The target is a response regulator from Vannielia litorea: MTTVLILEDDLEFANLLKMGLESRGHEAEIVRSSHLAIERLEQGGIGMVLADIYIKEGGAPVPDGGLRLTGMITKARLSVRPPDWAKVPVVVITGALPRPGQSEILSVASSLGADGVLAKPFTPDDLHMEMLRLLPEID

The starting binder is a nanobody: EVQLVESGGGLVQPGGSLRLSCAASGGTFSTYLFGWFRQAPGKEREFVAAILWYVGLTAYADSVKGRFTISADNSKNTAYLQMNSLKPEDTAVYYCAKVSDGPDFDWGQGTLVTVSS

Co-folded model of the target and the binder:
């Protein structure tokens, strides 16, 4: 059992992911900003973060939703006393179709400390396989 | 439309240093990511360094860690790449890029760095 924190502003997609996770006996919580994601992480009980790179800010899509969150988590991991919530795996997800700059921004995400990346479209099985890779059973 | 202008490239001996600059003008009211990428002859473009100014965090490719330093002056919308201990393997066209208002990078035209004796 793992509670997955989903950073995604496309609520239809976020709810599809949530249903897929719940069908496999996990829990999911949806937040729509990196700020709210950090607030939720600080409360504890999250085992994994799934974050879309592209979140709207001021009504316009920006690429720093998942990147900002990854960076904030990595900054906390590098602190003198890393909090437990900063140790959870972070998977970054990106747009529904290939776009110019997409491979470059994924390289940035990996270098910032993202533990995995998934490109849309992906299936519930693809997500499950990534969870198995990142979440040892004993944790 | 954002325009990016790189400068500071040139010929340098192994072990030398160069500082690249990338000034952004036009278009955007905010910048949240500057990046440097490079492309050597016959190779694909590869990531070098990035700075997320919202978080104050930098990221580097393994091949340049400890030798290169990215920084930014947000008031001038300018990013810098300090390159120390240069090696012949660092020879490439260096491109700066930024992301402001959407998923796409805005790219510069590139500046050539040649590391050769």

The site spans two helical stretches of the target, around L67–K75 and E104–L112, and nearby loops carrying Y54, P63 and R99. The nanobody's CDR2 lies against the helices, CDR1 and CDR3 reach the loops, and framework residues gather around target E104. Numbering is sequential along each chain, with no antibody scheme.

Every structure and outcome here is computed, so treat effects on binding as plausible guesses rather than measurements. Each round makes swaps in the working design, the best one so far.

## Round 1: CDR1, CDR2 and CDR3

Y32L/Y54F/D104P leaves predicted binding about the same. Binder L32 trades target P63 and D64 for L67, while F54 keeps target R68 and adds M72. Proline at 104 gives up the salt bridge to target R99, so gains and losses may cancel.

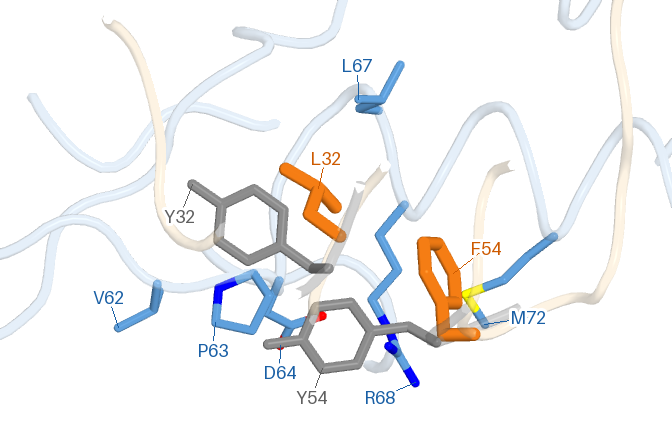
Y32L and Y54F near target P63, L67 and R68, with old side chains gray, new ones orange and target residues blue. Dashes in these pictures mark polar contacts in a single prediction; some don't hold up in repeat predictions, and the text doesn't count them.

## Round 2: Positions 102 and 103

G102I/P103Y scores level with the start. Both larger side chains lie against target Y54, and Y103 also reaches target P61 and R99. Possibly offsetting this, binder D104 loses its salt bridge and Y32 leaves target D64.

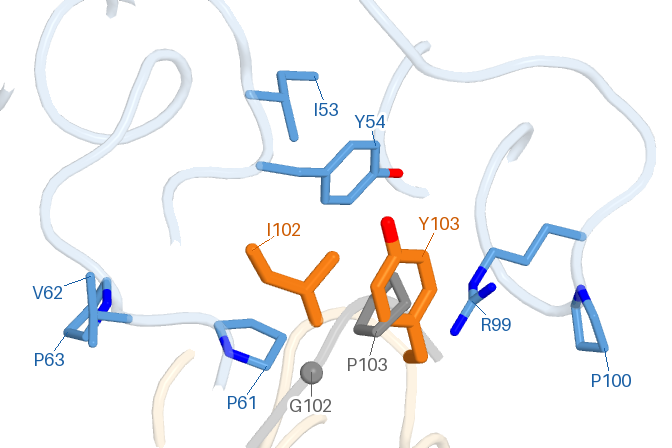
G102I and P103Y beside target Y54, P61 and R99.

## Round 3: Positions 32 and 104

Y32V/D104L makes little difference to the model. V32 loses the tyrosine's contacts and L104 cannot pair with target R99, though binder V55 gains contact with target K75. The salt bridge looks dispensable.

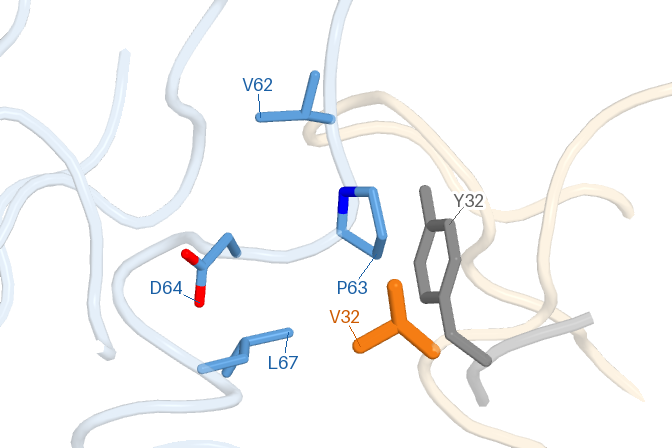
Y32V near target P63 and D64.

## Round 4: Positions 59, 103 and 105

With A59Y/P103E/F105S, predicted binding holds steady. Binder Y59 keeps target L112 but loses S111, E103 leaves target Y54, and S105 replaces aromatic packing with a hydrogen bond to target E104. The nanobody shifts, bringing CDR1 against target P61, which may compensate.

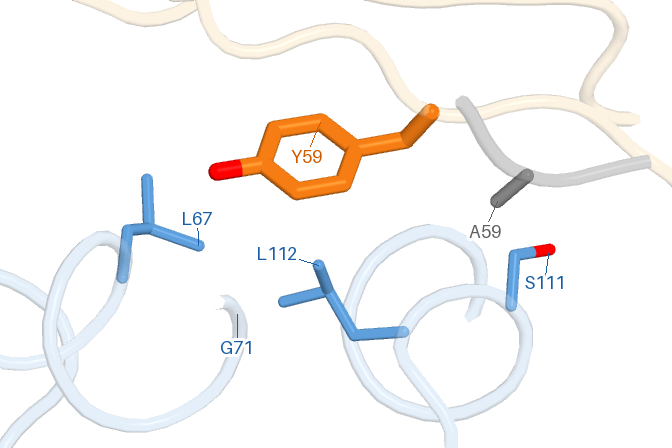
A59Y near target S111 and L112.

## Round 5: Two aspartates

L52D/V99D is expected to be a weaker binder, so the start remains the working design. Binder L52 had rested on target L67 and L112, and V99 on target P63; now the model cannot place the nanobody reliably. Burying charge against these nonpolar residues is probably costly.

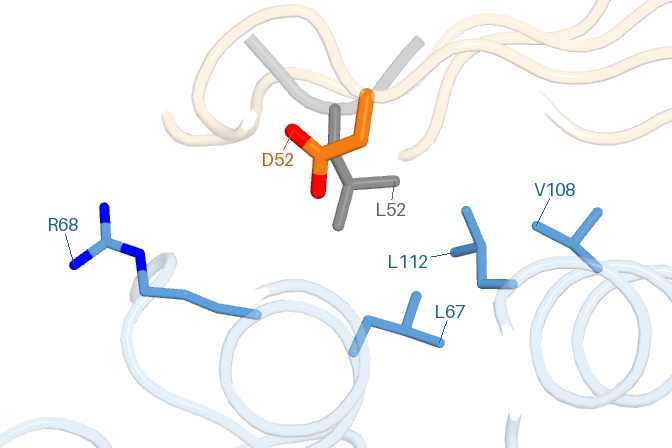
L52D among target L67, V108 and L112.

## Round 6: Positions 55 and 104

V55L/D104E scores about even with the working design. Binder L55 keeps target M72 but loses G71 and the backbone hydrogen bond to K75. E104 retains the negative charge yet only grazes target R99.

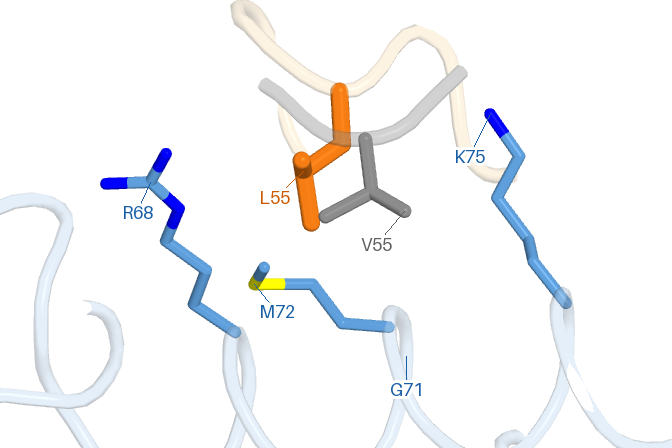
V55L beside target G71, M72 and K75.

## Round 7: Two leucines

With Y32L/V99L, the modelled interface improves, and both swaps carry forward. Binder L32 keeps target P63, while the longer L99 moves from that proline to target I105, a good hydrophobic match. Binder Y54 picks up target P63 and V55 packs against target K75, though A50 leaves target V108. Y32L brought no gain in round 1, which hints at V99L, but its companions there were different.

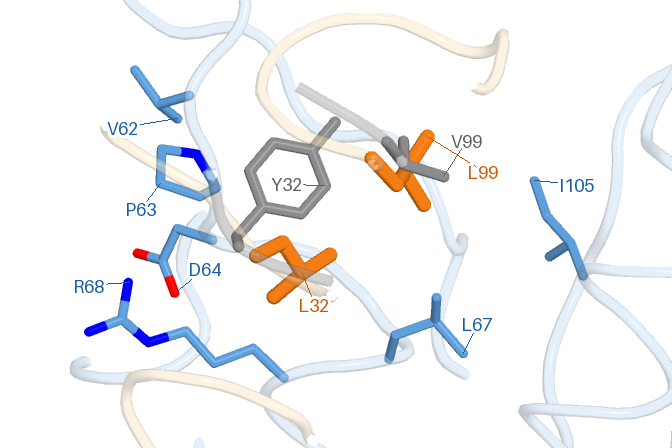
Y32L and V99L with target P63 and I105.

## Round 8: Positions 55 and 102

V55L/G102M scores below the new working design. L55 keeps its backbone hydrogen bond to target K75 but stops packing against it, and M102 merely brushes target Y54. Binder Y54 also loses target P63, so the added bulk seems to buy nothing.

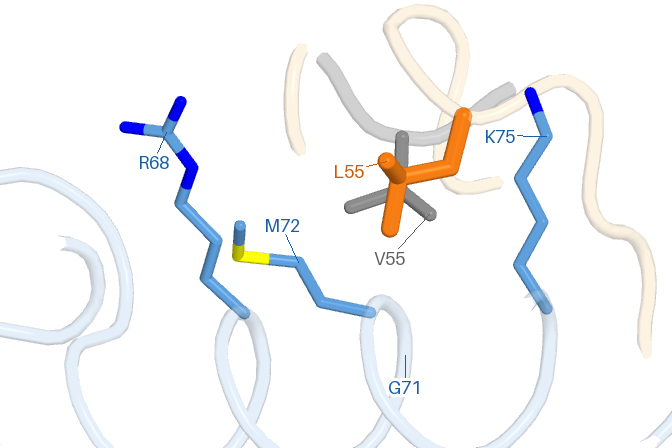
V55L alongside target G71, M72 and K75.

## Round 9: Two serines

D101S/G102S leaves predicted binding essentially unchanged. Before and after, these positions only skim the target's loops. Target P63 changes partners, from binder Y54 to L99.

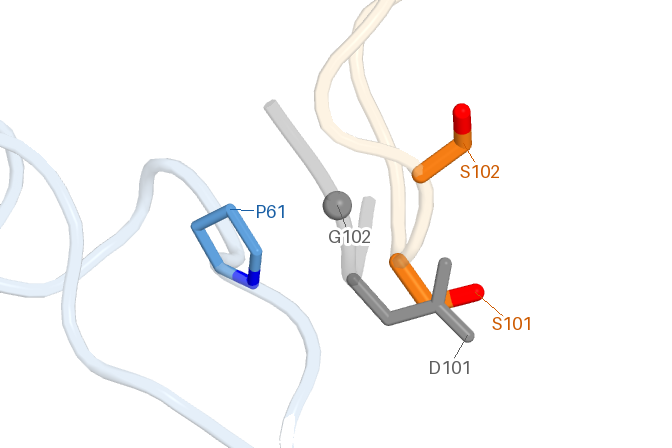
D101S and G102S near target P61.

## Round 10: Positions 57 and 100

By the model, L57I/S100L is about as likely to bind as the working design. Binder I57 keeps target T74 and exchanges G71 and L112 for K75. L100 finds no lasting partner for its hydrophobic side chain.

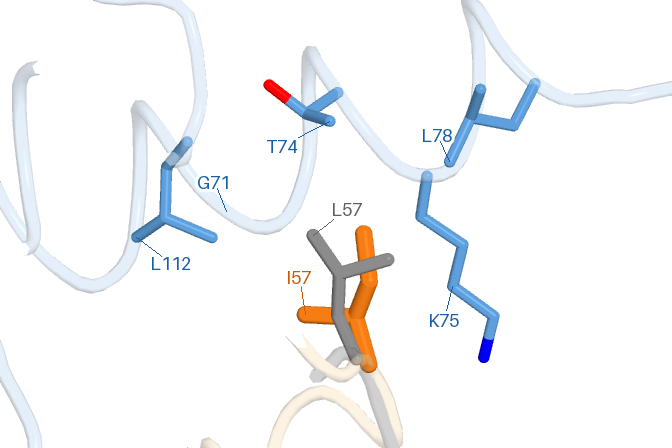
L57I among target G71, T74, K75 and L112.

## Round 11: Aromatics in CDR1

Under L32Y/L33F, the modelled interface deteriorates. The restored tyrosine meets target V62 and D64 instead of P63, while F33 touches target V108 as leucine did. Binder F47 loses target S107, and binder Y54 loses target P63, suggesting that the rings unsettle their neighbours.

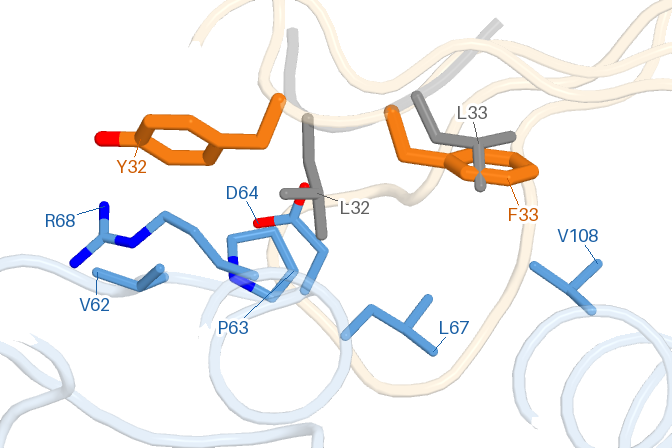
L32Y and L33F near target V62, D64 and V108.

## Round 12: Positions 52 and 54

L52W/Y54L makes predicted binding far weaker, and the round 7 design stays. Binder L52 had touched target L112, and binder Y54 target P63 and R68; the variant has no dependable placement. Tryptophan may be too large for its spot, though the two swaps cannot be separated.

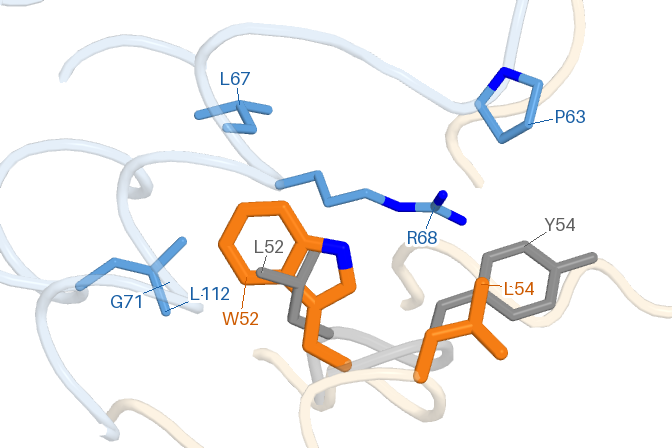
L52W and Y54L with target P63, R68 and L112.

## Round 13: Three neighbours in CDR2

Y54G/V55I/G56D is expected to be a stronger binder and becomes the working design. G54 gives up the tyrosine's contacts, while I55 keeps target G71, M72 and the backbone hydrogen bond to K75. D56 only brushes that lysine, although their opposite charges could help. Elsewhere, binder L99 gains target P63, and P103 trades target R99 for P61. These contacts do not clearly explain the gain.

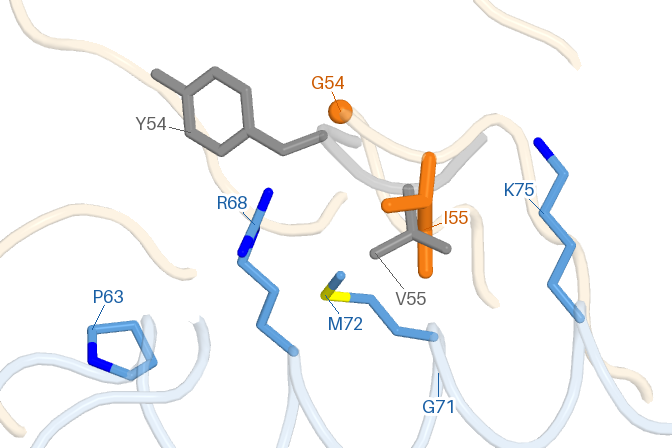
Y54G and V55I near target R68, G71, M72 and K75.

## Round 14: Positions 34 and 102

F34W/G102S scores alongside the working design and is not kept. Neither ring at 34 engages the target steadily. Binder S102 adds a backbone hydrogen bond to target Y54, while L99 loses target P63.

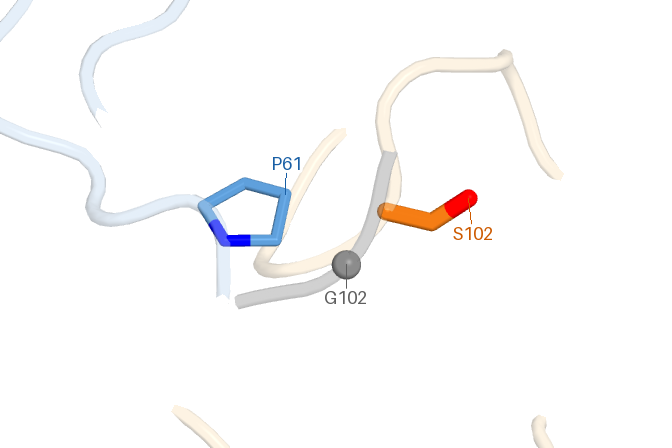
G102S near target P61.

## Round 15: Methionine and phenylalanine

Predicted binding is stronger with L52M/G54F, and both swaps are kept. Flexible M52 moves from target L67 and L112 to G71. F54 restores a ring against target R68, whose flat charged group suits aromatic packing. Binder I55 also settles against target K75. Together these may outweigh lost contacts with target P63 and a lost backbone hydrogen bond from binder P103 to target Y54.

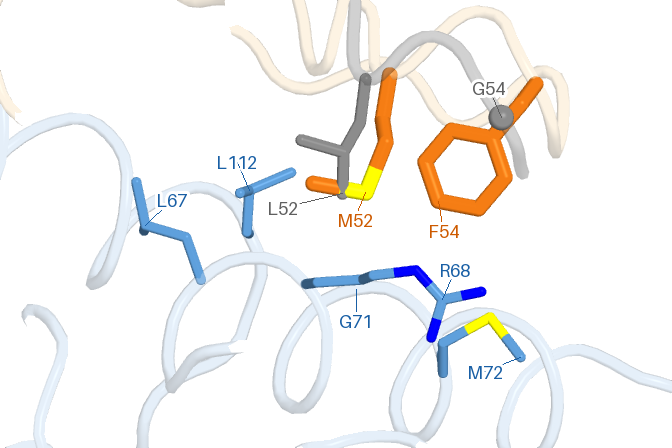
L52M and G54F among target L67, R68, G71 and L112.

## Round 16: Positions 55 and 103

I55Q/P103Y is less likely to bind, by the model, and is dropped. Polar Q55 keeps the backbone hydrogen bond but trades packing on target G71 and K75 for M72, and binder M52 slips from target G71 to L112. Y103 gains hydrogen bonds to the backbone of target I53 and V62. Since P103Y was tolerated in round 2, suspicion falls on Q55, without proof.

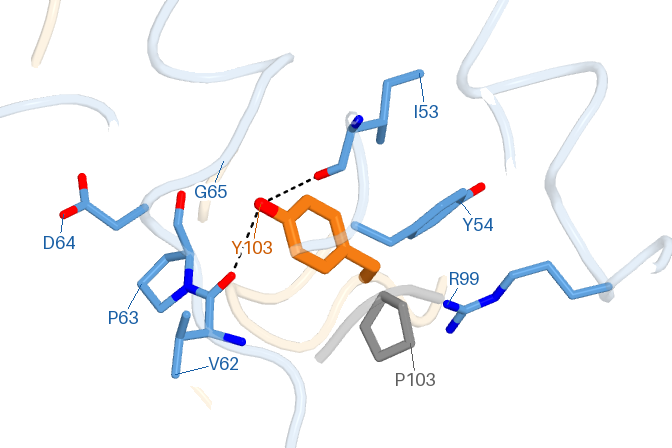
P103Y beside target I53, Y54 and V62.

## What this target wants

The best design overall comes from round 15: EVQLVESGGGLVQPGGSLRLSCAASGGTFSTLLFGWFRQAPGKEREFVAAIMWFIDLTAYADSVKGRFTISADNSKNTAYLQMNSLKPEDTAVYYCAKLSDGPDFDWGQGTLVTVSS

It carries Y32L/L52M/Y54F/V55I/G56D/V99L and scores far above the start, with moderate confidence in its predicted interface.

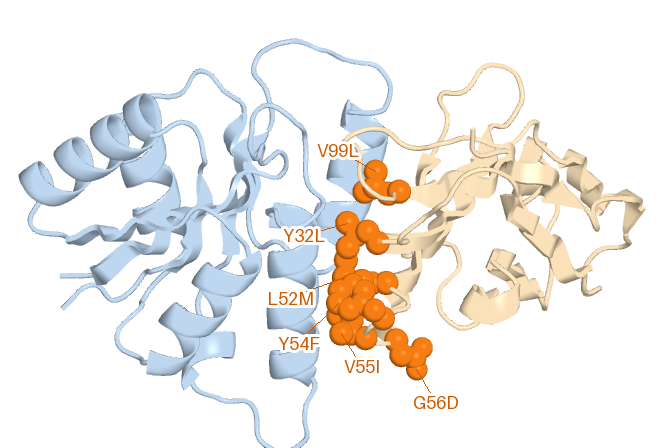
The final complex, with the target pale blue, the binder pale orange and side chains that differ from the start as orange spheres.

The predictions favor a largely hydrophobic face against the helices. Binder L32 and aromatic F54 meet target R68, while medium-sized M52, I55 and L57 cover target G71, with a backbone hydrogen bond from I55 to target K75. Binder F47 and A59 cover target S107, V108, S111 and L112. Target E104 is enclosed by binder F37, F105 and W107 and paired with positively charged R45, although those framework positions were never varied.

At the loops, binder P103 rests on target Y54, P61 and R99, and the D104 salt bridge appears optional. Binder L99 and D56 arrived in improving rounds but make no firm final contact, so their roles are uncertain.

The predictions argue against aspartates at binder 52 and 99, tryptophan at 52 with leucine at 54, and paired aromatics at 32 and 33. At 55 they lean toward valine or isoleucine over leucine or glutamine. All of these preferences come from combined swaps, so they are best applied in those combinations.